# Side-chain swaps in a minibinder against a DUF3168 protein

The target is a DUF3168 domain-containing protein.

Target sequence: MSLPTFDTARDEIQGLFKARWDAETPAVNGGVVPRVEWQGVDAQTPPPVGAPWARVTVRHSNTPVHTLAPAGSRRFTRTGLVTVQVFTPTIDGGGLSLAEKLATIARNAYEGRGTASGIWFRNARIQEIGLDPAGWYQMNVLVEFQYDERR

Starting minibinder: SIEIIEDDDGYKIIFPNGEFVLFDEYGFVLLLDDVHKELDEDGRSVFIDEDGDRVRIYYEDGLLIIEIIEN

Computed backbone of the complex, before any changes:
């Protein structure tokens, strides 16, 4: 397994989420995996009417910490935040309760975890956003990540 | 004063005390940093920092409107 790089880390982070989300959400959502909208994908399609959905955003912070070493042997510590926005419909009474269940699955996808390539996650938490004027109940899952990139 | 910073993936609104709310490019909240959200009587979002500064945020005719609520 190669070490993570800036351009592969997002795919690994997203893959970890997708694996857990696809496996566990049907049990709480009537056998259906809620739609996920990924960062960088044009959201031309309107959000699903009356169904839950989520968006995953990976944002690196530019914290330039590296070891003293020759070029090609330097270790750069990359950090950032994963945000999973969970949206549930407010019509028909499932809003907050379903959002809590989905957000818990999303949090558990990362809590106490790391990838084989060396991406570590910490401080996974749920932040309630509440009702949105567009008719959604929203909860966010916030997760900090860290990895070393060599170059 | 209230600052608005745009970047590739969204918008950040920074209150005078440095607390903020971060939005995605579609206007949904990505992060509240010591800011909480309420809805006003018309169903529009109001964000409030710990010092009581208030900002109303909504879309009108495809434009993001950021309204500082004074007093």
């Amino acid at each position: 397994m190669s070490l993570p790089t800036f351009d592969t880390a997002r795919d690994e982070i997203q893959g970890l989420f997708k694996a857990r989300w696809d496996a566990e959400t049907p049990a709480v959502n009537g056998g259906v995996v809620p739609r996920v909208e990924w960062q960088g994908v044009d959201a031309q399609t309107p959000p699903p009417v009356g169904a839950p959905w989520a968006r995953v955003t990976v944002r690196h912070s530019n914290t330039p910490v590296h070891t003293l070493a020759p070029a090609g042997s330097r270790r750069f510590t990359r950090t950032g935040l994963v945000t999973v926005q969970v949206f549930t419909p407010t019509i028909d009474g499932g809003g907050l309760s379903l959002a809590e269940k989905l957000a818990t699955i999303a949090r558990n996808a990362y809590e106490g975890r790391g990838t084989a390539s060396g991406i570590w996650f910490r401080n996974a938490r749920i932040q309630e956003i509440g009702l949105d004027p567009a008719g959604w109940y929203q909860m966010n899952v916030l997760v900090e990540f860290q990895y070393d990139e060599r170059r | 004063s209230i600052e608005i910073i745009e970047d590739d993936d969204g918008y950040k609104i920074i209150f005078p005390n440095g607390e903020f709310v971060l939005f995605d490019e579609y206007g949904f909240v990505l992060l509240l940093d010591d800011v909480h959200k309420e809805l006003d009587e018309d169903g529009r979002s109001v964000f409030i920092d710990e010092d009581g500064d208030r900002v109303r945020i909504y879309y009108e005719d495809g434009l993001l409107i950021i309204e500082i609520i004074e007093n």

All structures and binding outcomes here are computed predictions, not measurements.

## 1. Y11F and E25P

The predicted affinity conferred by Y11F and E25P exceeded that of the starting design, so both were kept. Neither position, in a strand and a loop respectively, touched the target steadily before or after. Proline may have stiffened the loop, but the contacts did not explain the gain.

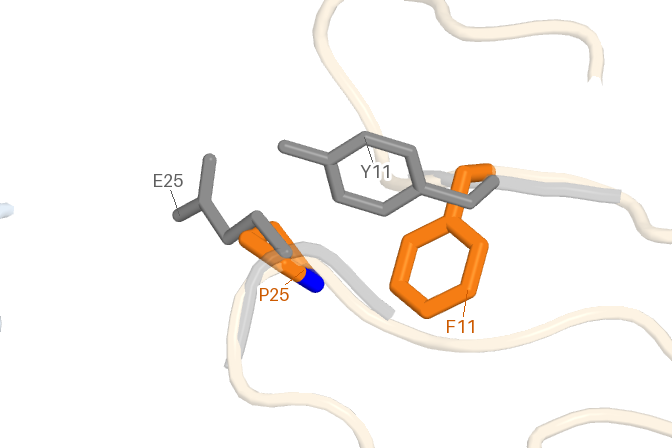
E25P and Y11F, with old side chains gray and new ones orange; target residues, blue in these close-ups, are too distant to appear. The close-ups each come from a single predicted structure, whose polar contacts are dashed; the discussion ignores those that don't recur across predictions.

## 2. G27N, L32V and K37Y

Built from the best design so far, G27N/L32V/K37Y was a far weaker predicted binder. It had no reliable docked arrangement, leaving the cause uncertain. Beforehand, loop residue Gly27 had no steady contact, Leu32 lay against the target's Gln127 and Ile129, and Lys37 hydrogen-bonded to the backbone of target Leu131.

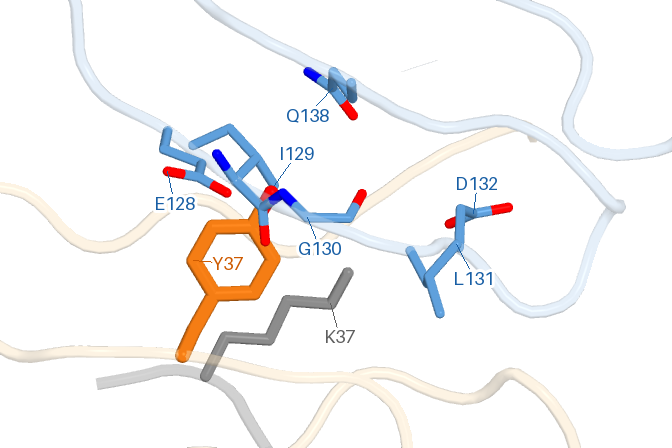
K37Y, overlaid on the earlier design's pose, near target residues Glu128 through Asp132.

## 3. F28T and L32F

This mutant was expected to bind far less avidly than the best design so far, and could not be placed with confidence. Phe28 had nestled among the target's Trp53, Phe87, Asp132 and Trp136. Threonine may be too short for that patch, or phenylalanine too bulky for strand position 32.

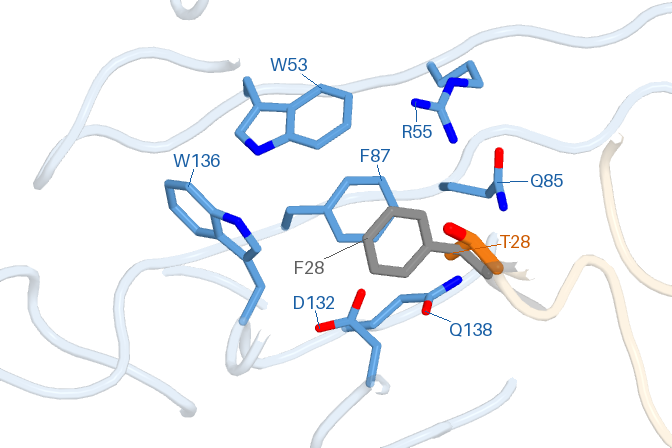
F28T with target residues including Trp53, Phe87 and Trp136.

## 4. K12D, F28R and V29P

Together, these swaps raised predicted affinity above the best design so far, and all were carried forward.

Lys12 had made no steady contact, whereas Asp12 formed a salt bridge with target Arg59. Arg28 gave up the target's Asp132 and Trp136 but still leaned on Trp53 and Phe87, and added a backbone hydrogen bond to Gln85, despite nearing positively charged Arg55. Pro29 preserved valine's backbone bonds to target Gln85, Gln138 and Asn140 and its packing against Ile129. Binder Leu30 also gained a backbone bond to target Thr83. No swap could take sole credit.

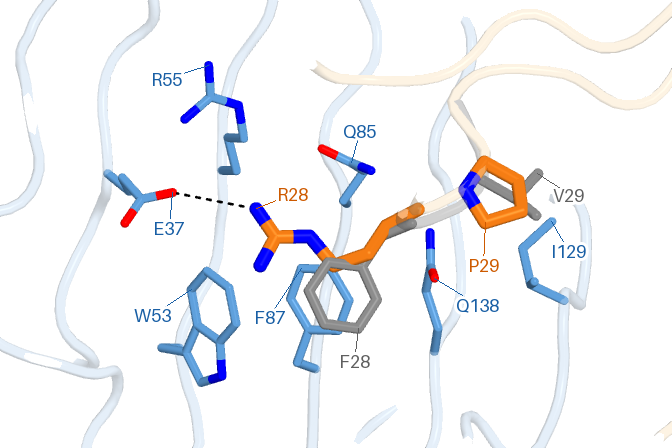
F28R and V29P with target residues including Trp53, Arg55, Gln85, Phe87 and Ile129.

## 5. Y26F and D51N

The Y26F/D51N mutant was predicted to bind about as well as the best design so far, and was not adopted. Either ring at loop position 26 only grazed target Arg55, and position 51 made no steady contact. Tyrosine's hydroxyl apparently added little.

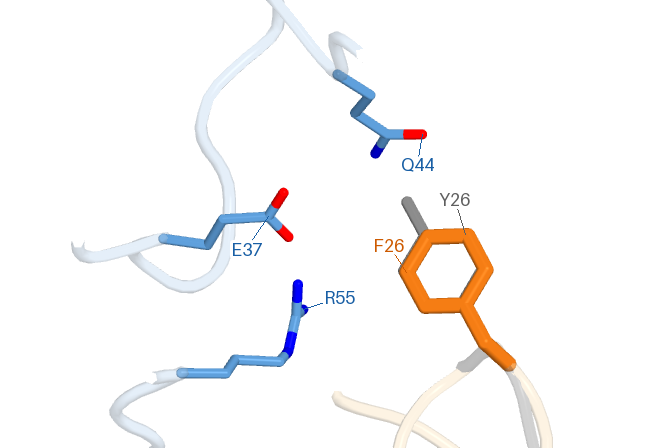
Y26F near target Glu37, Gln44 and Arg55.

## 6. D9E, P25A and L31A

This mutant was expected to bind less avidly than the best design so far. Glu9 added a hydrogen bond to target Gln39, but Ala25 lost proline's faint touch on target Arg55, and binder Asp7 lost its salt bridge to target Arg59. Ala31 still met target Leu142, though a methyl group offers much less hydrophobic surface than leucine.

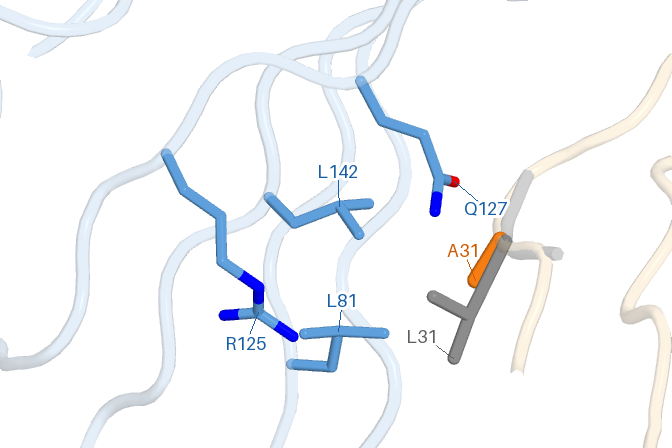
L31A near target Leu81, Arg125, Gln127 and Leu142.

## 7. D7E and I57V

The computed affinity conferred by D7E and I57V surpassed that of the best design so far, and both stayed. In its loop, Glu7 rested against target Arg59 without the salt bridge Asp7 had made. Binder strand position 57 had no steady contact either way. Nothing in these contacts accounted for the improvement.

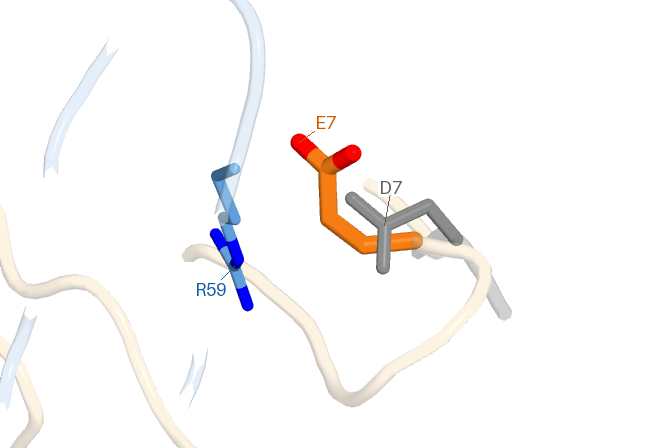
D7E beside target Arg59.

## 8. P29Y, L30Y and S45Y

This mutant was a far weaker predicted binder than the best design so far, with no dependable binding geometry. Pro29 and Leu30 had made a run of backbone bonds to the target's strands, with Leu30 seated against target Thr57, Thr83 and Gln85. Two tyrosines may have crowded this close fit. Ser45 had merely brushed target Pro133.

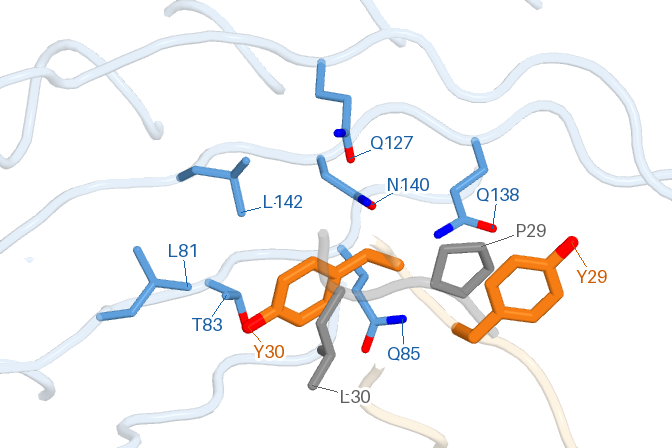
L30Y and P29Y with target residues including Thr83, Gln85, Gln138 and Asn140.

## 9. G10K and R28E

G10K/R28E was predicted to bind far less avidly than the best design so far. Where loop residue Gly10 had skimmed target Arg59, lysine pressed a like charge against it. Glu28 kept target Phe87 but lost Trp53 and the Gln85 bond, and sat near negatively charged Asp132. Repulsion at either site could have contributed.

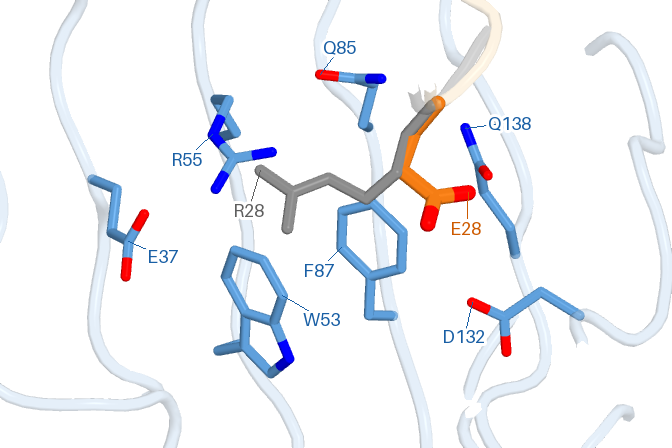
R28E with target residues including Trp53, Arg55, Phe87 and Asp132.

## 10. P25D, Y26E and G43Y

With these swaps, modelled affinity fell far below the best design so far, and the binder's placement became uncertain. Pro25 and Tyr26 had lightly touched target Arg55, as Gly43 had target Pro133. Such faint contacts explained little. Replacing proline and glycine may have disturbed the backbone, or the new acids may have repelled target Asp42, near position 26.

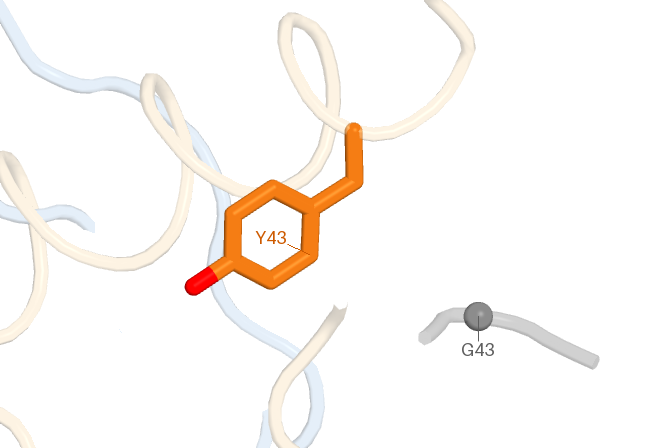
G43Y, overlaid on the earlier design's pose, with no target residue close enough to draw.

## 11. L32K and L39G

Made from the best design so far, L32K/L39G was the weaker predicted binder. Lys32 retained the backbone bond to target Gln127 but lost leucine's packing against Gln127 and Ile129. Gly39 had no side chain to reach target Leu131. Removing hydrophobic contact from both binder strands was a plausible cause.

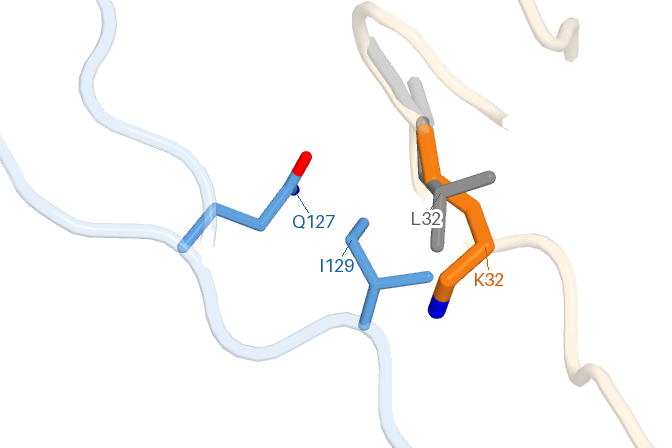
L32K beside target Gln127 and Ile129.

## 12. Y26F and L31I

This mutant was expected to bind less tightly than the best design so far. Phe26 stayed peripheral. Ile31 still met target Leu142, but binder Leu30 lost its bond to target Thr83, and Leu32 its packing against target Gln127. Since Y26F had seemed harmless in mutant 5, suspicion fell on isoleucine, whose branch near the backbone may have shifted the strand.

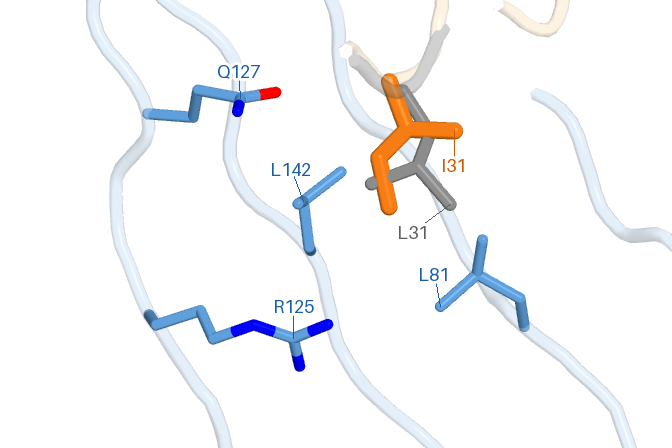
L31I near target Leu81, Arg125, Gln127 and Leu142.

## 13. P29D and R44K

The predicted affinity conferred by P29D and R44K trailed that of the best design so far. Asp29 kept proline's contacts and added hydrogen bonds to target Gln138 and Asn140, but brought negative charge near Asp132. Binder Lys37 switched from target Leu131 to Gln138, while position 44 still just brushed target Pro133. Repulsion or lost rigidity may have outweighed the new bonds.

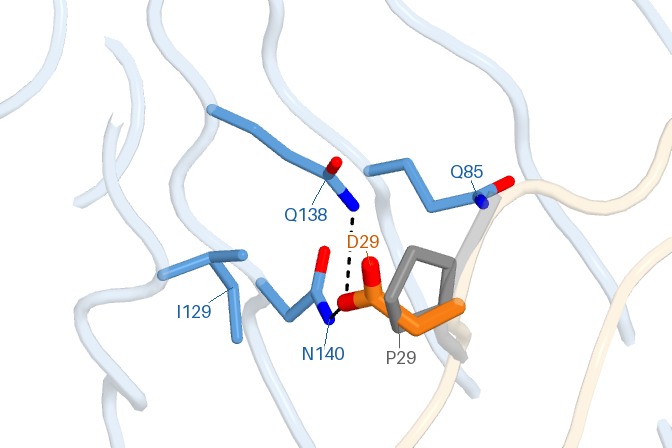
P29D among target Gln85, Ile129, Gln138 and Asn140.

## 14. L31T and L32V

This mutant was a weaker binder than the best design so far, by prediction. Thr31 still touched target Leu142, and Val32 kept its backbone bond to target Gln127, but valine no longer packed against Gln127 or Ile129. Binder Leu30 again lost its Thr83 bond. Short, branched side chains seemed a poor fit along this strand.

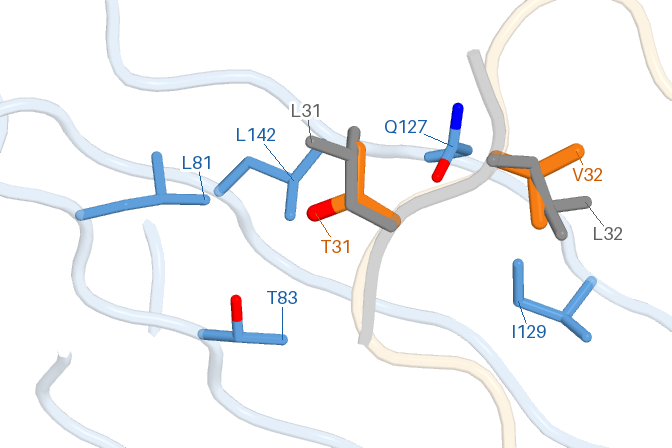
L31T and L32V with target Leu81, Thr83, Gln127, Ile129 and Leu142.

## 15. D9W, R28M and L30Q

This mutant was predicted to bind less avidly than the best design so far. Trp9 reached target Thr57 as well as Gln39, and Met28 traded target Trp53 for Asp132. Gln30 hydrogen-bonded to target Thr57 and Arg59 but dropped the Thr83 backbone bond, while binder Leu32 lost its packing. The new polar contacts may not have repaid those losses.

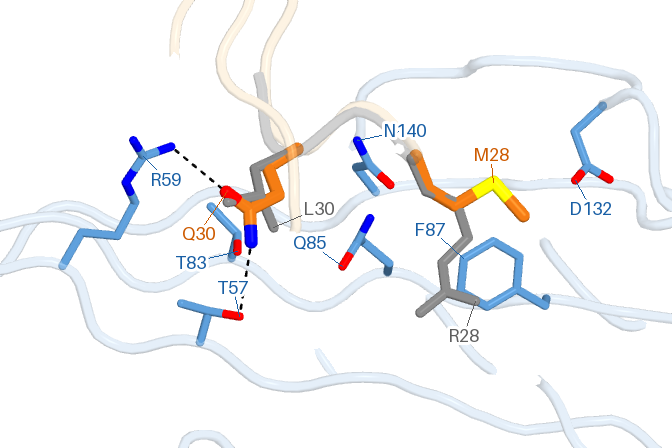
L30Q and R28M with target residues including Thr57, Arg59, Thr83 and Phe87.

## 16. R28K and L31I

With R28K and L31I, computed affinity dropped below the best design so far. Lys28 escaped the target's Arg55 and formed a salt bridge with Asp132, but left Trp53. Ile31 kept target Leu142, and binder Leu30 once more lost its Thr83 bond. Given mutant 12, isoleucine alone might have been responsible.

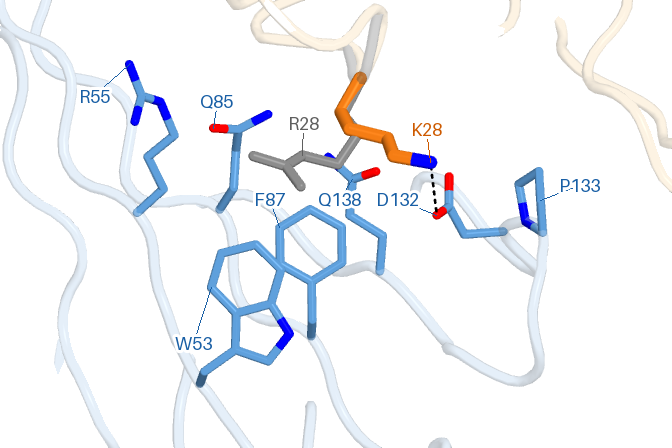
R28K with target residues including Trp53, Arg55, Phe87 and Asp132.

## What this target wants

The best design overall was mutant 7, carrying D7E, Y11F, K12D, E25P, F28R, V29P and I57V. It was predicted to bind far better than the starting design, with a confidently modelled interface.

Final sequence: SIEIIEEDDGFDIIFPNGEFVLFDPYGRPLLLDDVHKELDEDGRSVFIDEDGDRVRVYYEDGLLIIEIIEN

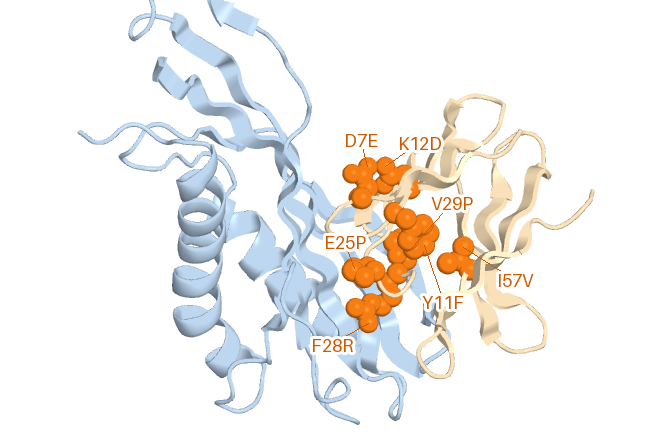
The final complex, with the target pale blue, the binder pale orange and side chains that differ from the start as orange spheres.

Swaps always came in groups, so single-position preferences remain inferences. The predictions favored keeping binder residues 28 to 32 hydrogen-bonded through their backbone to the target's Thr83, Gln85, Gln127, Gln138 and Asn140. At 28, they favored a large side chain reaching both Trp53 and Phe87 on the target, as arginine and phenylalanine did. They favored a compact, nonpolar residue at 29, leucines at 30, 31, 32 and 39, and Lys37 bonded to the backbone of target Leu131. Around target Arg59, they favored acidic residues such as Glu7 and Asp12.

The predictions disfavored mutants with lysine at 10, acids at 28 or 29 near target Asp132, or aromatic rings at 29, 30 or 32. Small or beta-branched replacements at 31 and 32 also fared poorly, and extra hydrogen bonds or salt bridges did not by themselves ensure better predicted binding.